# Fitting a minibinder to a Variovorax tautomerase

The target is a tautomerase family protein from Variovorax, possibly a single domain of it.

Target sequence: MPIMQAHLPEPAGPEYPEALFSAYSDCFVQVLEANPARVRIQIVPVQATHTYVGGNRPARLSILSVFLLEGRTHAVKAKLIESLAKATMAHLCVTEDEVRVIIRDVAREDIGFGVQTAAMLGL

Starting design: GEIEALKRAYSSEELRNFFYRLREFVRIRFGRARLSREERRRAARANYAFLTSRRGPRLYRLASEIFSKYPNDPEALERFIERLIRELR

Structure prediction before any mutation:
């Protein structure tokens, strides 16, 4: 069930690399053993002029906000952060200081699958 | 200096190959590379492999320092990297 919103620098060409989505999905599948059909990724392009980092604007920053059902260990989360960050660095050619991965645990009562909560569905 | 320290840990050919990859990294970062979809996929795989290698993290830390000097000037970054390549010899 992972859901990710990725606020990424605007693509250098006409679109983000197709392989970037595959790389992100593979991170979730390999680290979480997630069903590939349930991985949801949304990219929000951000202009460099709308990005500030430590006294510098324009700047480049990738913020990956990941929502997971509660219950994953710190070790699994650390591996996921590393995997997503490296995929971002490799495909967008950004540096380690330009990537932040944030994982938010979501209670089963707080995420809906259509009109039912995950708790109602027994997930 | 720093080139000489790196030469003790890595061969000149390994460093030259890294700096050529770094120049391509800069060109892709700023949309100055003309690559097919397959070439971009191959470049990303090479970048990922290097990031997970024994030598990659140290050399990529150097990349971060270089980028901080010219954060929005791809021509200056490319010229700086080309100078580093020449200094290997």
């Amino acid at each position: 069930m992972p859901i990710m919103q990725a606020h990424l620098p605007e693509p250098a060409g006409p679109e983000y690399p197709e392989a970037l989505f595959s790389a992100y999905s593979d991170c979730f599948v390999q680290v979480l053993e997630a069903n590939p059909a349930r991985v949801r990724i949304q990219i929000v392009p951000v202009q460099a002029t709308h990005t500030y980092v430590g006294g510098n604007r324009p700047a480049r920053l990738s913020i990956l906000s990941v929502f997971l059902l509660e219950g994953r260990t710190h070790a699994v989360k650390a591996k996921l952060i590393e995997s997503l960050a490296k995929a971002t660095m490799a495909h967008l050619c950004v540096t380690e200081d330009e990537v932040r991965v944030i994982i938010r645990d979501v209670a089963r009562e707080d995420i809906g699958f259509g009109v039912q909560t995950a708790a109602m569905l027994g997930l | 200096g720093e080139i000489e320290a790196l030469k003790r840990a890595y061969s000149s050919e390994e460093l030259r190959n890294f700096f050529y990859r770094l120049r391509e990294f800069v060109r892709i970062r700023f949309g100055r590379a003309r690559l097919s979809r397959e070439e971009r996929r191959r470049a990303a795989r090479a970048n990922y492999a290097f990031l997970t290698s024994r030598r990659g993290p140290r050399l990529y830390r150097l990349a971060s320092e270089i980028f901080s000097k010219y954060p929005n000037d791809p021509e200056a970054l490319e010229r700086f990297i080309e100078r580093l390549i020449r200094e290997l010899r």

In this 89-residue minibinder, helix 3 lies against the target helix carrying Lys86, Ala90 and His91. Binder helices 2 and 4 meet the following target loop, from Cys93 to Glu98. All structures and outcomes here are computed, and only experiments could confirm them.

Each candidate makes replacements in the binder and is compared with the baseline, the best design so far.

## The contacts of helices 2, 3 and 4

Problem: What does F25L+Y48A do?

Solution: It ranks far lower, with no reliable pose. Phe25 packs against target Cys93 and Val94, and Tyr48 covers target Lys86, Ala87 and Ala90. Shrinking both probably removes too much nonpolar surface.

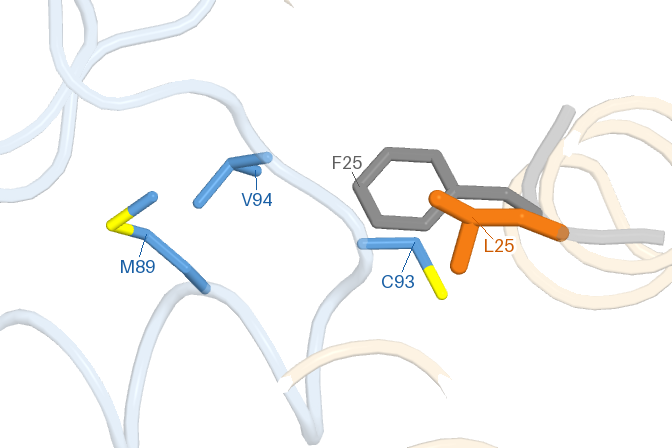
F25L on the baseline pose near target Met89, Cys93 and Val94, with the old side chain gray, the new one orange and target residues blue. Each close-up shows one of several predicted models, with close polar atoms joined by dashes; the description keeps to bonds found in a majority of the models.

Problem: How does N47L fare?

Solution: Predicted binding is much weaker, and the binder cannot be placed confidently. Asn47 touches target Ala90 and hydrogen-bonds to its backbone. Leucine is similar in size but cannot make that bond, which likely explains the loss.

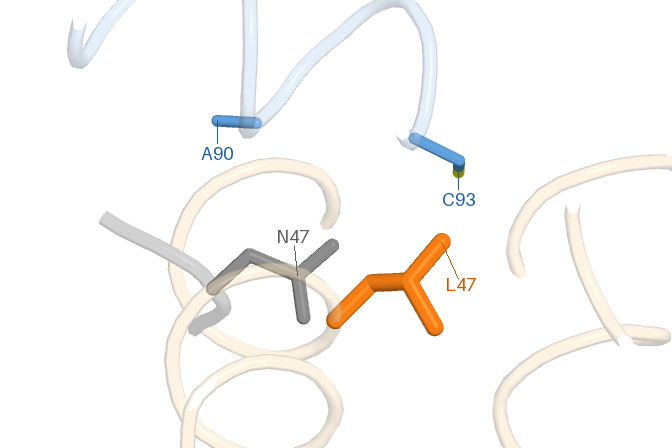
N47L beside target Ala90 and Cys93.

Problem: What follows from F25N+R29Q+N72D?

Solution: The candidate falls far behind in the prediction, without a dependable pose. Arg29 forms a salt bridge with target Glu98 that neutral glutamine cannot keep. Phe25's nonpolar packing and Asn72's hydrogen bond to the backbone of target Pro58 are also at risk.

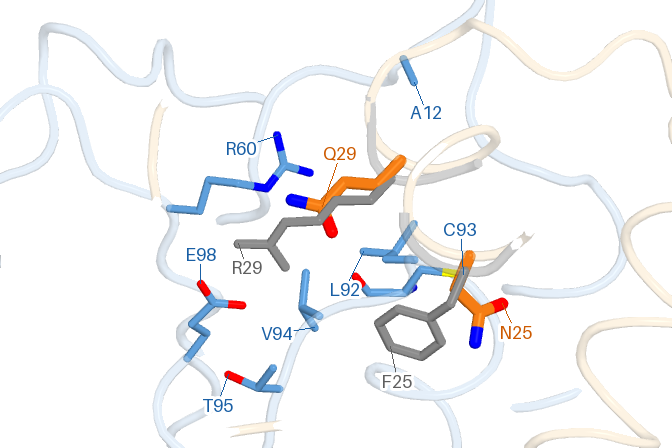
R29Q and F25N on the baseline pose near target Arg60, Cys93 and Glu98.

Problem: Where does I28T+R37Y rank?

Solution: Far lower, and its placement is uncertain. Threonine offers target Cys93 less nonpolar surface than Ile28, while tyrosine lacks the charge that pairs Arg37 with target Glu15 and Glu18. Either could be responsible.

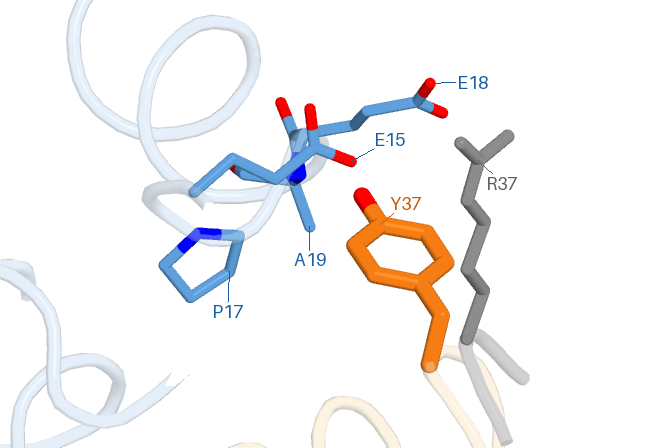
R37Y on the baseline pose near target Glu15 and Glu18.

Problem: What happens with S64Q+F67T?

Solution: This is expected to be a much weaker binder, with no convincing pose. On helix 4, Ser64 and Phe67 rest on target Thr95, and the serine hydrogen-bonds to target Asp97. Glutamine may crowd this spot while threonine leaves a gap.

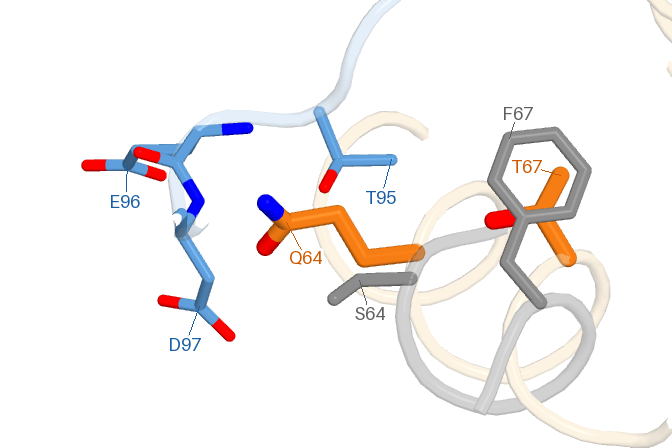
S64Q and F67T on the baseline pose near target Thr95, Glu96 and Asp97.

Problem: How does R29Y+A44L compare?

Solution: It ranks much lower and finds no clear pose. Tyrosine cannot reproduce Arg29's salt bridge and may lose its hydrogen bond to the backbone of target Cys93. Leucine also adds bulk where Ala44 meets target His91.

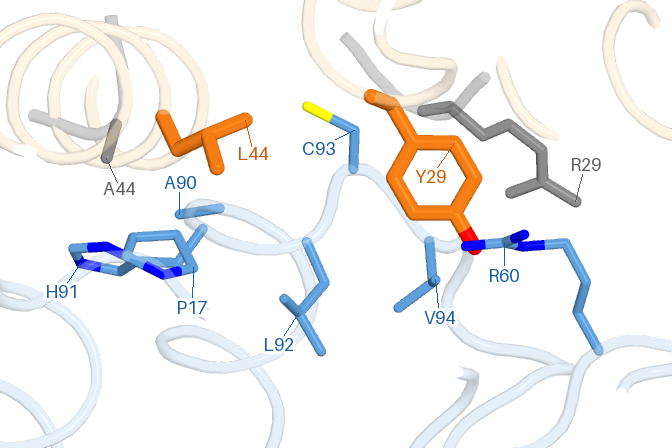
R29Y and A44L on the baseline pose near target Arg60, His91 and Cys93.

## Helix 3 and the target helix

Problem: What does A44V do?

Solution: It comes out ahead in the prediction and becomes the baseline. Valine keeps the contact with target His91, and its two extra carbons plausibly fill the space better. Binder Tyr48 now reaches His91 too, Arg40 hydrogen-bonds to that residue's backbone, and Asn72 packs on target Pro58. Arg37 loses its salt bridge to target Glu15.

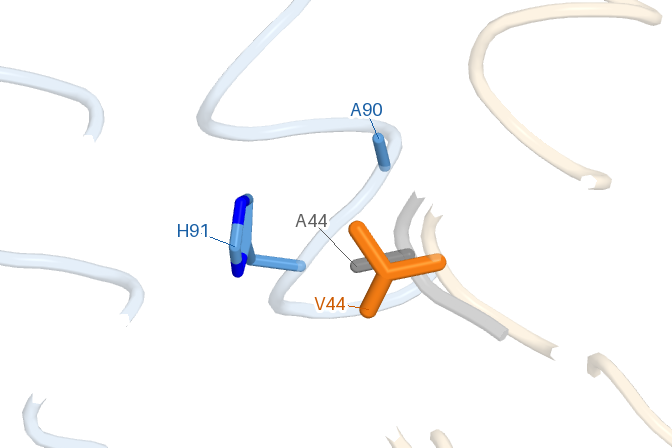
A44V beside target Ala90 and His91.

Problem: What is the effect of N47L+Y48F+S64Q?

Solution: Predicted binding is far weaker, with no trustworthy pose. Phenylalanine keeps Tyr48's ring, and Ser64 now only grazes target Thr95 and Asp97. N47L was damaging alone and could account for the result, so little can be said about its partners.

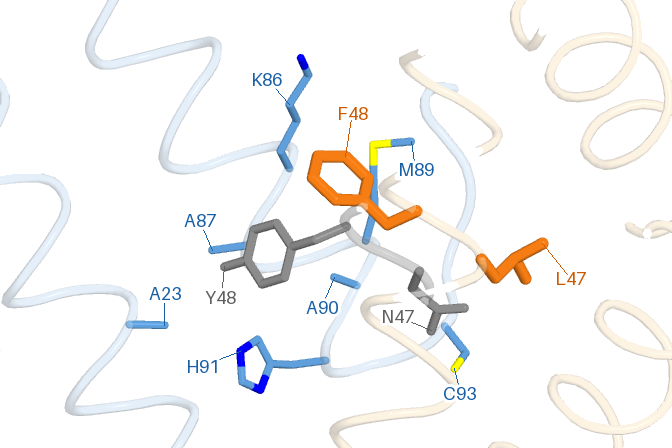
Y48F and N47L on the baseline pose near target Lys86, Ala90 and His91.

Problem: How does V44Y+Y48A+L62A rank?

Solution: Much lower, without a settled pose. Tyrosine may be too large for Val44's place against target His91, and alanine removes Tyr48's broad cover of the target helix. Leu62 has no lasting target contact, though it may support the binder's fold.

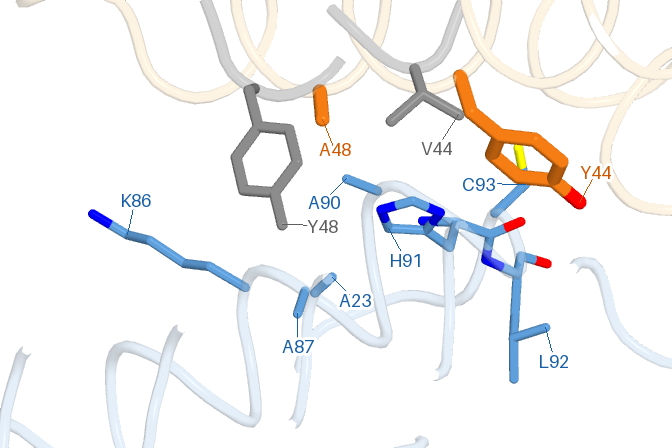
Y48A and V44Y on the baseline pose near target Ala87, Ala90 and His91.

Problem: What comes of V44R+L51I?

Solution: The prediction puts it far behind and leaves the pose unresolved. Arginine brings length and charge to Val44's compact nonpolar contact. Isoleucine branches closer to the backbone than Leu51 and may fit target Lys86, Met89 and Ala90 less well.

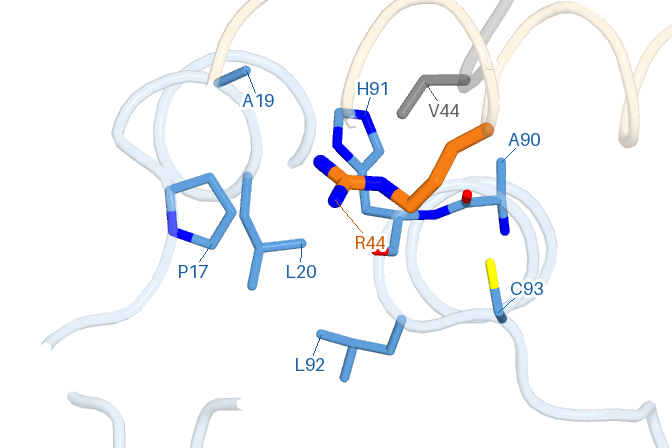
V44R on the baseline pose near target Pro17, Ala90 and His91.

Problem: How does R40N+L51P fare?

Solution: It ranks far lower and cannot be placed reliably. Asparagine may be too short for Arg40's bond to the backbone of target His91. Proline gives up Leu51's side chain and probably distorts helix 3.

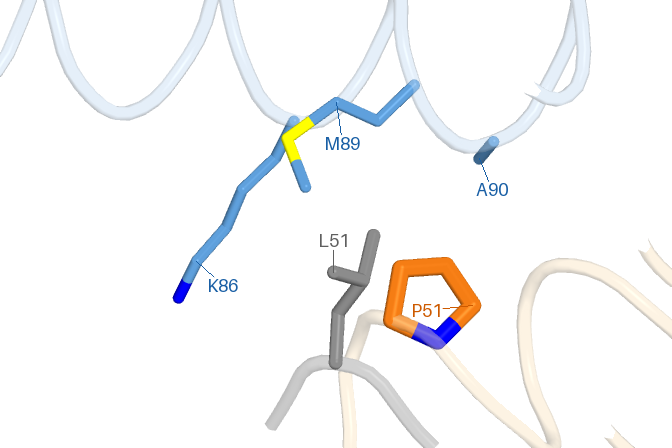
L51P on the baseline pose near target Lys86, Met89 and Ala90.

## Helix 2 and the target loop

Problem: What does F25Y+R29T do?

Solution: A much weaker binder is expected, and no firm pose emerges. Threonine is too short and uncharged to span target Arg60, Cys93 and Glu98 as Arg29 does. Tyrosine also adds a hydroxyl to Phe25's nonpolar contact.

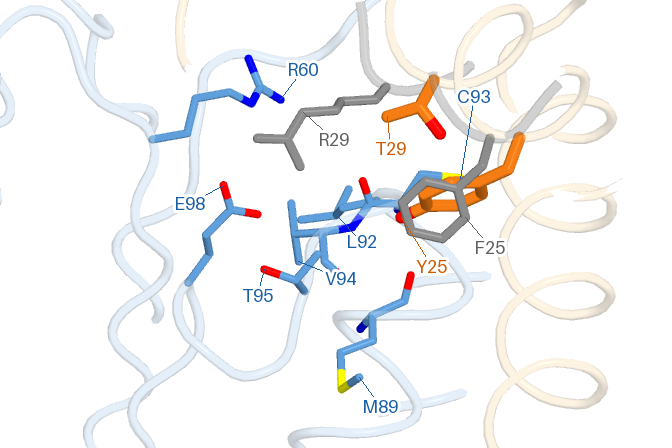
R29T and F25Y on the baseline pose near target Arg60, Cys93, Val94 and Glu98.

Problem: Where does I28E+F30L+L51A land?

Solution: Far behind in the prediction, with its placement in doubt. Glutamate puts a charge where Ile28 packs on target Cys93, and alanine strips away most of Leu51's packing surface. Phe30 only brushes target Arg60, so its replacement seems a less likely cause.

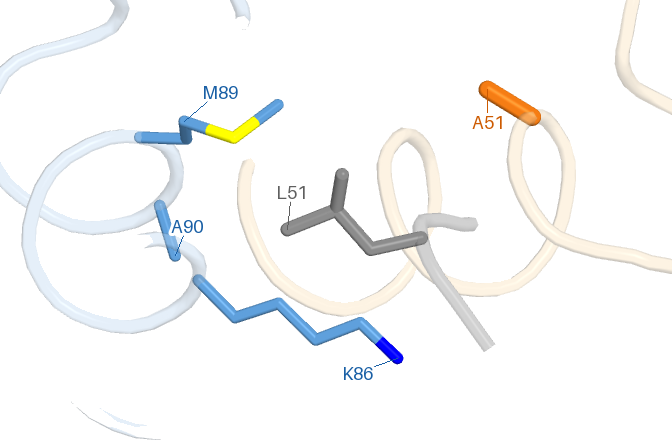
L51A on the baseline pose near target Lys86, Met89 and Ala90.

Problem: What follows from F25M+T52N?

Solution: Predicted binding is stronger, and both replacements enter the baseline. Flexible Met25 keeps the contact with target Cys93 but gives up Val94. Asn52 hydrogen-bonds to target Lys86, which Thr52 hardly reached. That bond may offset the loss of Arg40's backbone bond, though neither replacement is tested alone.

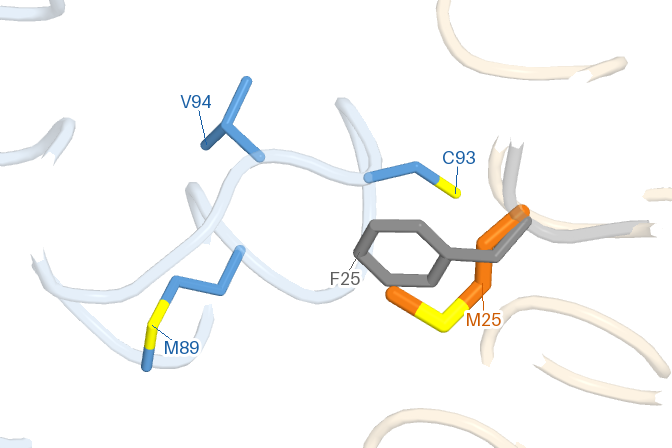
F25M beside target Met89, Cys93 and Val94.

## The rim and center of the interface

Problem: How does A33I+P57E+Y60W compare?

Solution: It ranks higher, and all three are carried forward. Trp60 packs on target Met89 as Tyr60 did, with a larger ring. Positions 33 and 57 make no steady target contact before or after, although removing proline may stabilize helix 4. Leu51's backbone gains a hydrogen bond to target Lys86, while Tyr48 loses touch with target His91.

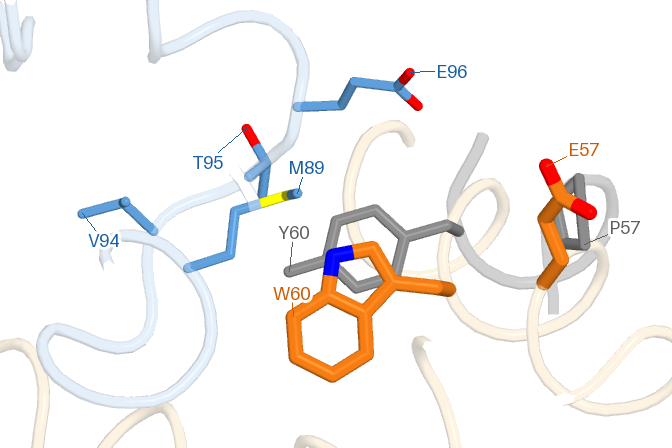
Y60W and P57E near target Met89, Val94, Thr95 and Glu96.

Problem: What happens with I28V+N47H?

Solution: Predicted binding is much weaker. Val28 still touches target Cys93 and His47 still touches target Ala90, but the hydrogen bond to Ala90's backbone is gone. Arg29 loses its hydrogen bonds to target Arg60 and Cys93, and Leu51 slips off Ala90. Together with N47L, this suggests that packing alone is insufficient at position 47.

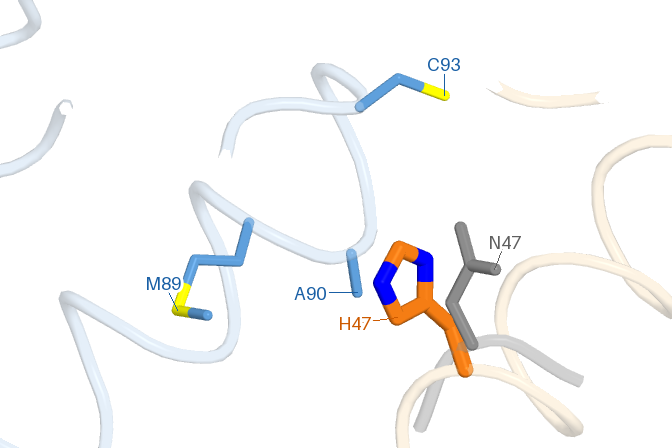
N47H beside target Met89, Ala90 and Cys93.

Problem: What is the effect of F30Q+E75D+F80Y?

Solution: The candidate comes out ahead in the prediction and takes over as baseline. Gln30 just skims target Arg60, and positions 75 and 80 on helix 5 have no steady target contact. Arg29 packs on target Cys93 and Tyr48 returns to His91. However, Ser64 loses packing on target Thr95, Asn72 loses its backbone bond, and Glu57 approaches the like-charged target Glu82. These mixed shifts do not clearly explain the gain.

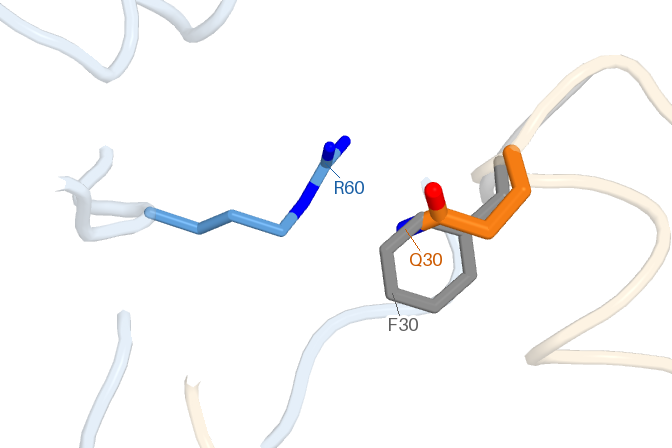
F30Q beside target Arg60.

Problem: How does M25F+Q30F+Y48A fare?

Solution: It ranks far lower. Phe25 regains target Val94, and Phe30 makes no lasting contact. Ala48 scarcely reaches target Ala90, where Tyr48 covered Lys86, Ala87, Ala90 and His91. Trp60 and Arg61 also lose their packing on target Met89 and Glu96, respectively. Both phenylalanines appear in earlier baselines, so Y48A is the likeliest cause, though it is never isolated.

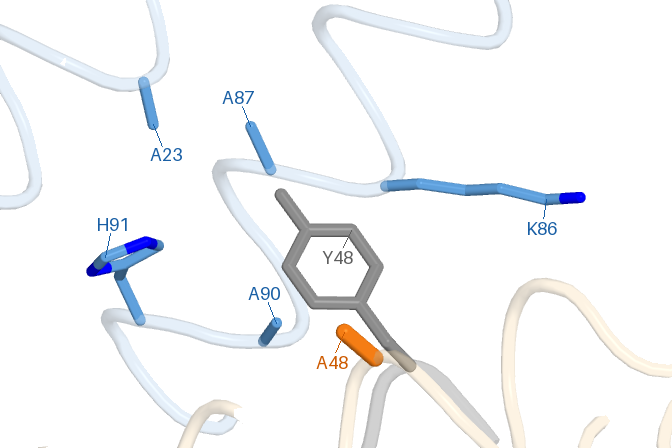
Y48A near target Lys86, Ala87, Ala90 and His91.

## The whole interface

The best design carries F25M+F30Q+A33I+A44V+T52N+P57E+Y60W+E75D+F80Y. It ranks far higher than the start, with a confidently predicted interface.

Final design: GEIEALKRAYSSEELRNFFYRLREMVRIRQGRIRLSREERRRAVRANYAFLNSRRGERLWRLASEIFSKYPNDPDALERYIERLIRELR

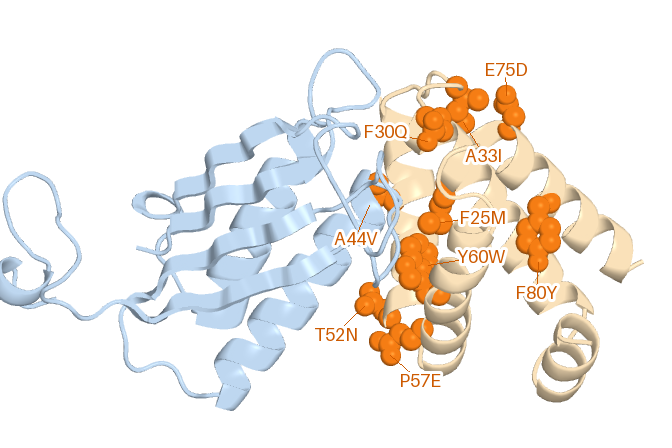
The final complex, with the target pale blue, the binder pale orange and side chains that differ from the start as orange spheres.

Along the target helix, the predictions favor Asn47 bonded to the backbone of target Ala90, and compact valine over alanine at binder position 44. These preferences have the most direct support. The predictions also favor a broad aromatic at 48, leucine at 51 and tryptophan at 60 against target Met89. Target Lys86 takes polar partners: a hydrogen bond from Asn52 and, in the final model, a salt bridge from Glu57.

At the target loop, the favored design surrounds Cys93 with nonpolar Met25 and Ile28, while Arg29 bonds to its backbone and pairs with target Glu98. Small, polar Ser64 and aromatic Phe67 meet target Thr95.

The predictions argue against replacing Asn47 with a residue that loses its hydrogen bond. With less certainty, because these replacements come in groups, they also disfavor removing Arg29, shrinking Tyr48 or Leu51, putting long or bulky side chains at 44, making 25 or 28 strongly polar, and placing proline in helix 3.